# Tuning a nanobody against a Chloroflexota anti-sigma factor antagonist

The target, an anti-sigma factor antagonist from Chloroflexota: MEIKTKQLKRVDIIELYGRVDSNSAAQLEEAFKAITSEKRFRIVVDMEHLEYISSRGLRALITALKETRRWNRGDVRLCCIPQRIKLDVFDLTGLTPLFKIYSSSVEAVGSF

The starting binder, a 113-residue nanobody: DVQLVESGGGLVQPGGSLRLSCAASESISSSDFMAWYRQGPGEQRELVAVILPKNDTLYADSVKGRFTISRDNAKNMVYLLMSNLRPEDTAVYYCNRVVGSPWGQGTQVTVSS

A model of the two together, with the target as the first chain:
């Protein structure tokens, strides 16, 4: 599993590659914390290359969502979700309505 | 397996209020994510509200400001207080852990004049 981050002027992009399992979910948690500790709260998670995400990975997303939305200072928005992940994880667990989801990173960044 | 039993549904007029209850068969840890879901006729089950560790909460946009999720871990209970109800809130409501628990029977909420 690999996480790449890109810092734009007002938005940060986290790109997920491969499998977010229970061990690698901690790396995702740390990536969110690194961004929010710098007082940046507009985050796009690019899932184009995501193959799998564990329950701990999902909890990391939900925790970051809550943290970034405190005092209306930001959000976590998702893009490029593979159809299998969308159906088998987000739709099946019922988490889809919590997130704003876009088909491209350009749209997700532009939504801020 | 944790068994979850929903109750408190019923028939209510638009603008009315209901409180749903969810009883768990075993202790709910303060570290668990608990949620309420709903399923309308012919629709997929959708998430309504989540309560996170330390009692932080998240809501679907369709219910934000009208619904409140809460829990009482000493009683193994999760609640959904619904106010200003609308006909589109008509559904069977389910509580569950976000990951890993079987679905209960649900409780029917019907909002009509």
């Amino acid at each position: 599993m690999e996480i790449k981050t890109k810092q734009l002027k007002r938005v940060d992009i986290i790109e997920l590659y491969g499998r977010v399992d229970s061990n690698s979910a901690a790396q995702l948690e740390e990536a969110f914390k690194a961004i929010t500790s710098e007082k940046r709260f507009r985050i796009v998670v690019d899932m184009e290359h995501l193959e799998y995400i564990s329950s701990r990975g999902l909890r990391a997303l939900i925790t970051a969502l809550k943290e970034t939305r405190r005092w209306n200072r930001g959000d976590v928005r998702l893009c490029c979700i593979p159809q299998r992940i969308k159906l088998d994880v987000f739709d099946l667990t019922g988490l889809t309505p919590l997130f704003k989801i876009y088909s491209s990173s350009v749209e997700a960044v532009g939504s801020f | 397996d944790v068994q979850l039993v929903e109750s408190g549904g019923g028939l209510v007029q638009p603008g009315g209020s209901l409180r749903l209850s969810c009883a768990a068969s075993e202790s709910i840890s303060s570290s668990d994510f608990m949620a309420w879901y709903r399923q309308g006729p012919g629709e997929q089950r959708e998430l309504v509200a989540v309560i996170l560790p330390k009692n932080d909460t998240l809501y679907a946009d369709s219910v934000k400001g009208r619904f409140t999720i809460s829990r009482d871990n000493a009683k193994n209970m999760v609640y959904l207080l619904m106010s200003n109800l609308r006909p589109e809130d008509t559904a069977v409501y389910y509580c569950n852990r976000v990951v890993g628990s079987p679905w209960g029977q649900g409780t029917q909420v019907t909002v009509s004049s």

The site on the target is mostly helical. Its helices supply hydrophobic L58, I62, L65, L95 and L98, polar S55, T63 and T93, and basic R56, R59 and K66, while G94 lies in a loop. Numbering runs sequentially along each chain and follows no antibody scheme.

All structures and binding effects here are computed, with nothing measured at the bench. Each candidate is built on the best design so far, called the template, and compared with it.

## 1. F33->S

The first swap replaces a large CDR1 aromatic with a small polar serine. The starting binder has no reliable placement on the target, so F33 has no contacts to report.

Predicted affinity falls, and the swap is dropped. The candidate cannot be placed reliably either, leaving the loss unexplained.

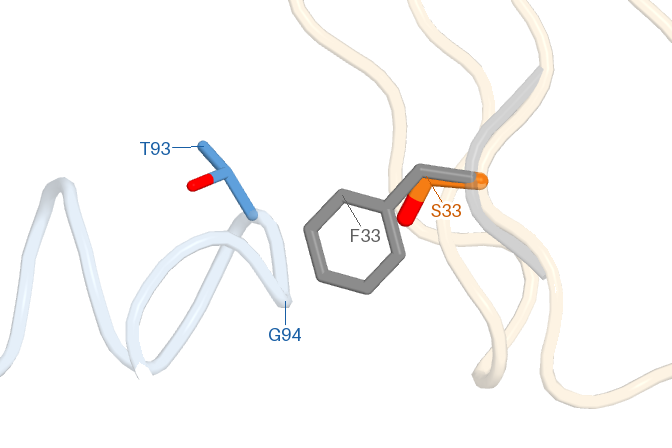
F33->S near target T93 and G94, with the old binder laid onto the new pose, the old side chain gray, the new one orange and target residues blue. Each close-up shows one of several predicted models, with close polar atoms joined by dashes; the text counts only contacts that most of the models share.

## 2. S31->D, N55->G, V99->G

This candidate adds an acid to CDR1 and a glycine each to CDR2 and CDR3. What the old residues touch is unknown.

Predicted binding is about the same, so the template stays. The binding mode remains uncertain, and the swaps could be individually neutral or could cancel out.

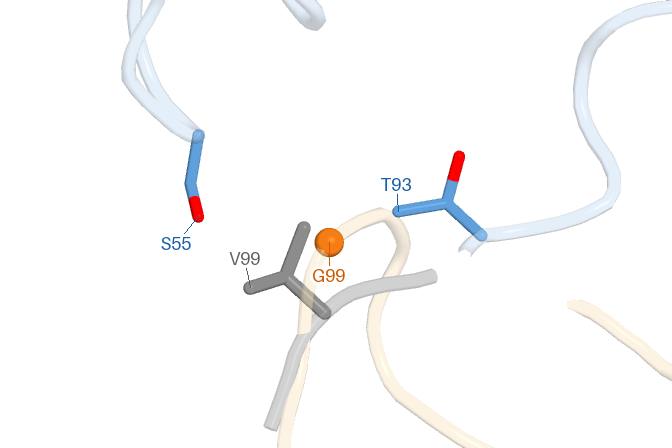
V99->G, shown with target S55 and T93.

## 3. T57->D

In CDR2, a threonine with no assignable partner becomes a negatively charged aspartate.

Predicted affinity hardly moves, and the swap is not kept. There is still no dependable pose, which suggests that this extra charge alone cannot anchor the binder.

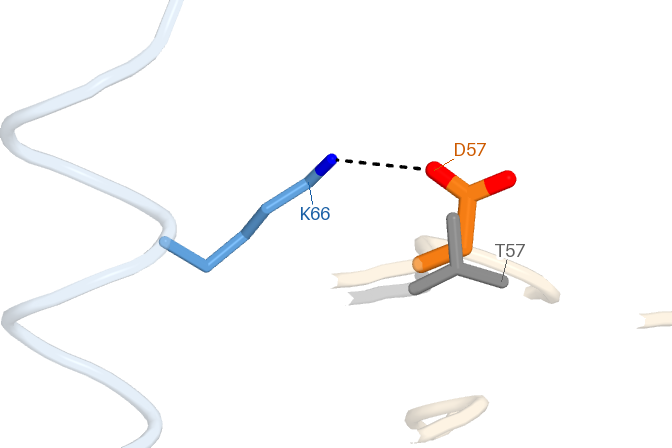
T57->D beside target K66.

## 4. F33->L, L52->T, L58->I

CDR1 position 33 trades its ring for leucine. In CDR2, position 52 becomes smaller and more polar, and position 58 branches closer to the backbone. None of the old residues has trustworthy contacts.

The combination is predicted to boost binding greatly, and it becomes the template.

A defined interface now appears. Binder L33 rests against target L58 and R59, binder T52 meets target R59 and I62, and binder I58 nestles among target L65, K66 and L98. Arginine and lysine have long hydrocarbon stems, so they can extend a hydrophobic surface despite their charged tips. A better fit to that surface is the likely reason, though this candidate cannot divide the credit among its swaps.

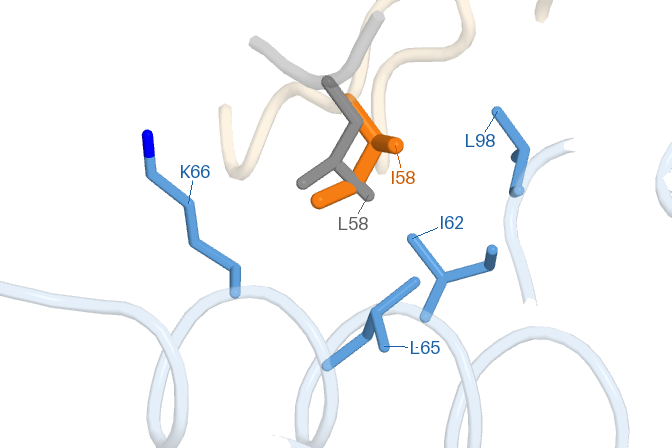
The binder's L58->I among target I62, L65, K66 and L98.

## 5. D56->P

Binder D56, in CDR2, lies against target K66. Proline removes its charge and restricts the backbone.

Predicted affinity falls sharply, so D56 stays. The binder no longer settles into a reliable position. Proline may distort the loop, or the loss of an acid next to lysine may be what matters.

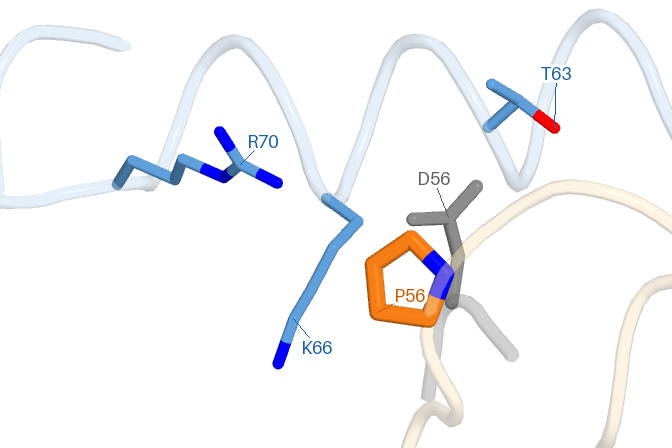
D56->P with target T63, K66 and R70.

## 6. I58->Y

Tyrosine replaces the CDR2 isoleucine that touches target L65, K66 and L98.

This is predicted to diminish binding severely, and the template is unchanged. No convincing pose remains. A plausible reading is that a long, flat ring fits poorly where a compact aliphatic side chain sits between two target leucines.

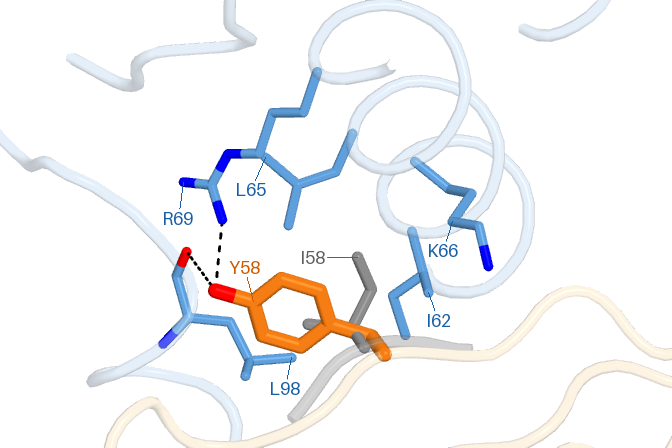
I58->Y with target I62, L65, K66, R69 and L98.

## 7. T52->L

Binder T52, which contacts target R59 and I62, returns to its original leucine.

Predicted affinity falls, so threonine is retained. Binder L52 still reaches target I62 but exchanges R59 for T63. Nearby, binder V50 loses target I62, while binder I58 gains I62 and loses target L65. The larger side chain seems to shift how CDR2 sits on the helix. This single reversion shows that T52 contributes to the predicted gain in candidate 4.

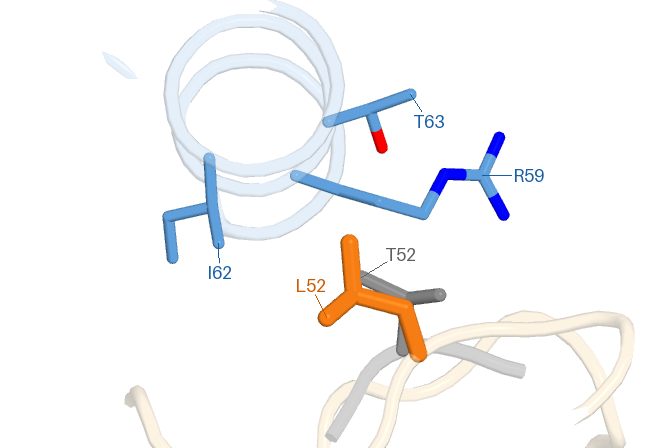
T52->L next to target R59, I62 and T63.

## 8. D56->M

The CDR2 aspartate beside target K66 now becomes methionine, which is flexible and uncharged.

The result is a steep fall in predicted affinity, and the swap is discarded. The model cannot place this candidate with any certainty. Since methionine lacks proline's backbone restriction, the simplest explanation for both results is that this spot favors a short, acidic side chain.

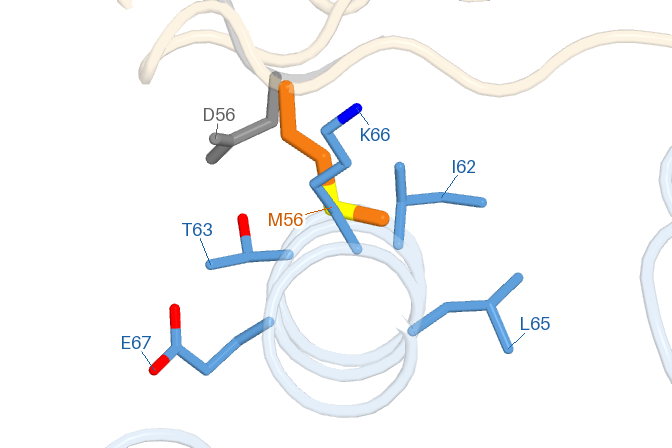
D56->M, with the variant laid onto the template's pose near target I62, T63, L65, K66 and E67.

## 9. S31->W, T52->F, T57->D

Two aromatics and an acid go in together. In the template, CDR1 S31 grazes target R59. In CDR2, T52 sits against target R59 and I62, and T57 just brushes target K66.

Together they are predicted to diminish binding, and none is carried forward.

Binder W31 finds no lasting partner, and F52 touches target I62 and T63. Binder D57 makes a backbone hydrogen bond and a salt bridge to target K66. Further salt bridges join binder D32 to target R59 and binder D56 to K66. However, binder L33, V50 and I58 lose target L58, I62 and L65, respectively. The new charge pairs apparently fail to make up for lost hydrophobic packing. The resemblance to candidate 7 points to bulk at position 52, although that swap is not isolated here.

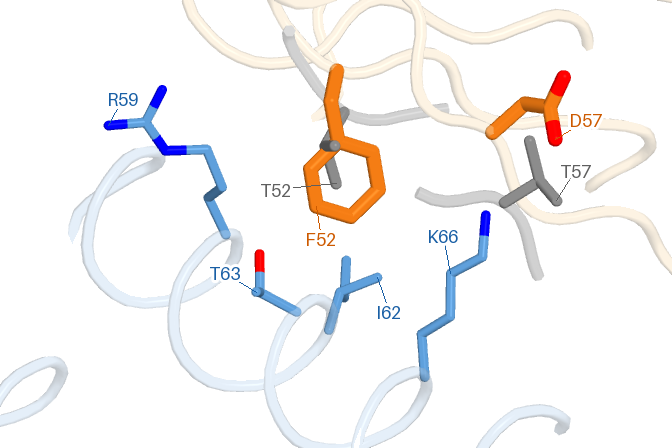
T52->F and T57->D with target R59, I62, T63 and K66.

## 10. L33->F

CDR1 L33, which leans on target L58 and R59, reverts to phenylalanine.

Predicted affinity falls a long way, so leucine stays. The defined pose disappears even with binder T52 and I58 present, marking L33 as an important part of candidate 4. The ring is probably too bulky here. Serine also fares poorly in the starting background, so a medium-sized hydrophobic residue looks preferable to either extreme.

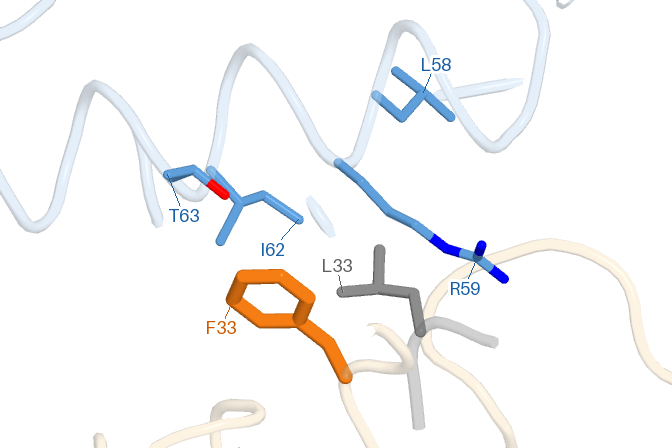
L33->F facing target L58, R59, I62 and T63.

## 11. I58->K

This swap puts a positive charge in CDR2, where isoleucine contacts target L65, K66 and L98.

Lysine is predicted to diminish binding greatly and is not adopted. The binder's placement becomes unreliable. Burying a charge against leucines, close to another lysine, is likely costly. Taken with the tyrosine result, this suggests a patch that prefers a compact, nonpolar partner.

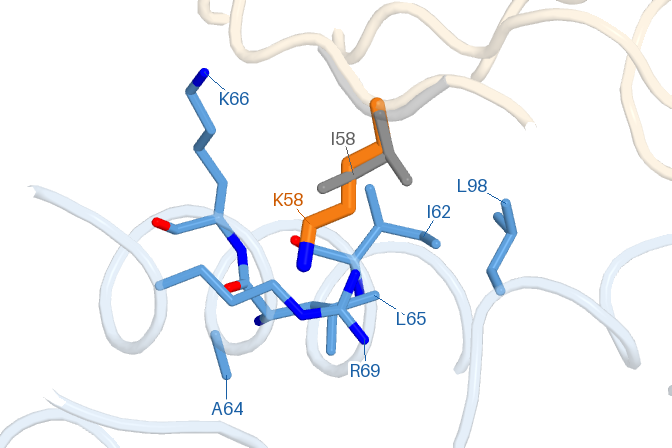
I58->K, with the variant laid onto the template's pose near target I62, A64, L65, K66, R69 and L98.

## 12. T52->H

Histidine, a polar ring, takes the place of the CDR2 threonine lying against target R59 and I62.

Predicted affinity falls heavily, and T52 remains. There is no dependable pose to inspect. Leucine, phenylalanine and histidine differ in chemistry but are all larger than threonine, so limited room is a reasonable common explanation.

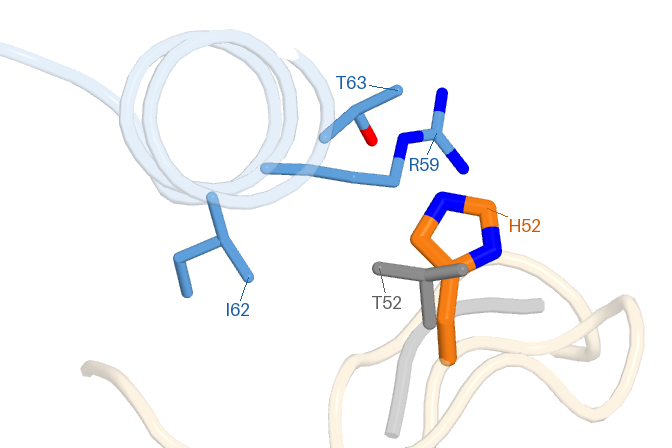
T52->H alongside target R59, I62 and T63.

## 13. S101->R

CDR3 S101, which has no persistent contact with the target, becomes a long, positively charged arginine.

Predicted affinity rises substantially, making this the new template.

Binder R101 has no persistent target contact either. The only addition is elsewhere, with binder L33 now reaching target I62. An indirect effect on loop shape or orientation is possible, but the contacts do not explain a gain this large.

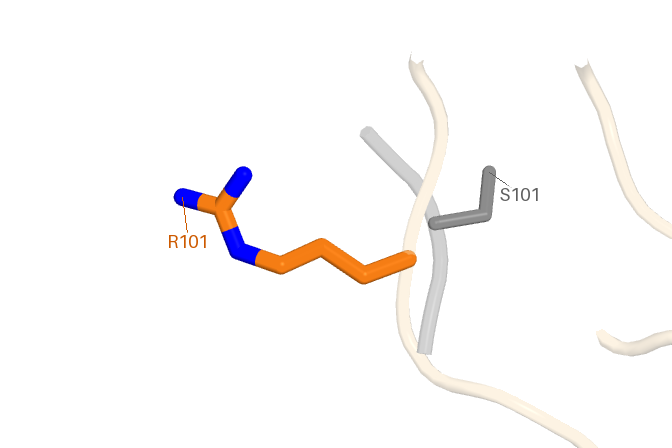
S101->R, with no target residue close enough to be drawn.

## 14. P53->Y

In CDR2, the proline that touches target R59 is swapped for tyrosine.

Predicted binding is essentially level, and the template keeps proline. Binder Y53 lies against the same arginine. This position appears to have room for a ring, unlike its neighbor at 52, but gains nothing from it.

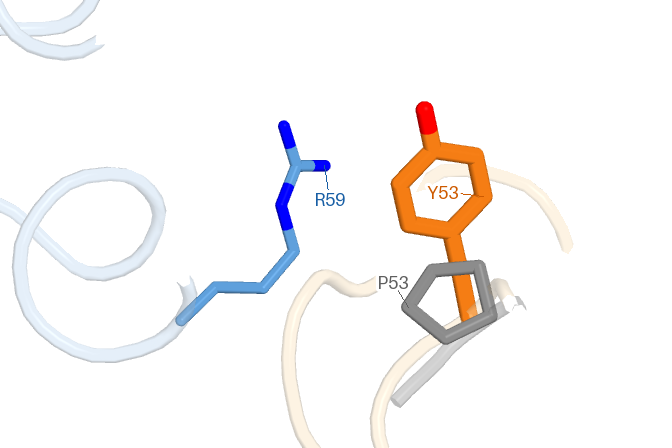
P53->Y beside target R59.

## 15. L33->F, T52->L, I58->L

All three swaps from candidate 4 are undone while R101 stays. In the template, binder L33 contacts target L58, R59 and I62, binder T52 contacts R59 and I62, and binder I58 contacts target L65, K66 and L98.

The reversal is predicted to diminish binding strongly, so the template stands.

A pose survives, but each position gives up a partner: binder F33 loses target L58, binder L52 loses target R59, and binder L58 loses target L98. Binder L47, V50 and P53 also part from target G94, I62 and R59, respectively. Binder D56 gains a salt bridge to target R70, and binder T57 a backbone hydrogen bond to target K66. As in candidate 9, added polar contacts seem a poor substitute for close packing.

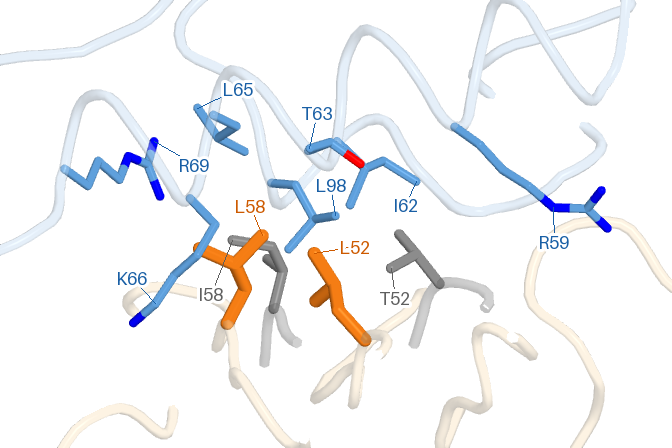
I58->L and T52->L with target R59, I62, T63, L65, K66, R69 and L98.

## 16. V99->G

CDR3 V99 rests against target S55. Glycine removes its side chain altogether.

Predicted affinity rises, and the swap joins the template. Binder G99 only skims target T93, so new contact is an unlikely cause. Removing valine may relieve crowding near target S55 or let the loop relax. The same swap is part of the neutral candidate 2, where its companions or the lack of a settled interface may mask its effect.

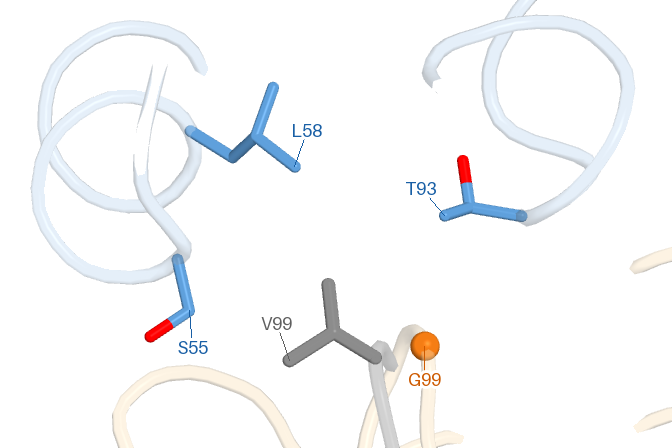
V99->G with target S55, L58 and T93.

## What this target wants from a binder

The best design overall is candidate 16, which carries F33->L, L52->T, L58->I, V99->G and S101->R. Its interface is modelled with confidence, and its predicted binding is far better than that of the starting nanobody.

Its sequence: DVQLVESGGGLVQPGGSLRLSCAASESISSSDLMAWYRQGPGEQRELVAVITPKNDTIYADSVKGRFTISRDNAKNMVYLLMSNLRPEDTAVYYCNRVGGRPWGQGTQVTVSS

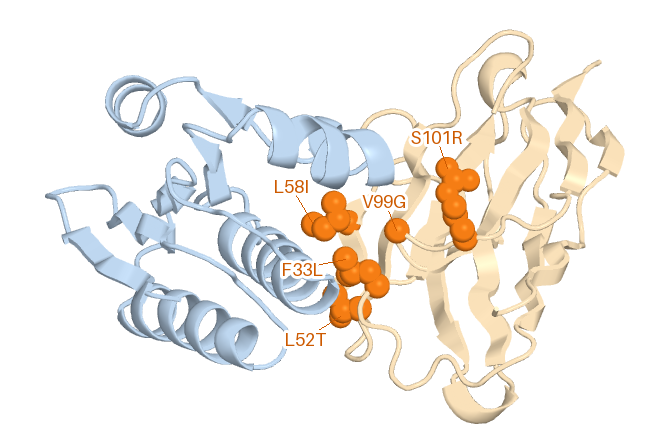
The whole final complex, with the target pale blue, the binder pale orange and side chains that differ from the start as orange spheres.

The predictions favor compact side chains fitted along the target helix from L58 to K66. On the binder, that means leucine at 33 against target L58, R59 and I62, a small threonine at 52 against R59 and I62, and isoleucine at 58 against target L65, K66 and L98. Binder V50 on target I62, binder L47 on target G94 and L98, and binder V98 on target T93 and L95 extend the packing, though no swap tests them.

Around this core, the favored design places acids near the target's basic residues. Binder D56 lies against target K66 and hydrogen-bonds to target T63. Binder D32, also untested, forms a salt bridge with target R59 and hydrogen-bonds to target S55 and the backbone of R56. The binder's framework Y37 adds a hydrogen bond to the backbone of target T93. In CDR3, the predictions prefer G99 and R101, probably for indirect reasons.

The predictions argue against rings at binder positions 33, 52 and 58, leucine at 52, lysine at 58, and proline or methionine in place of D56. They also disfavor designs that gain salt bridges while giving up hydrophobic fit.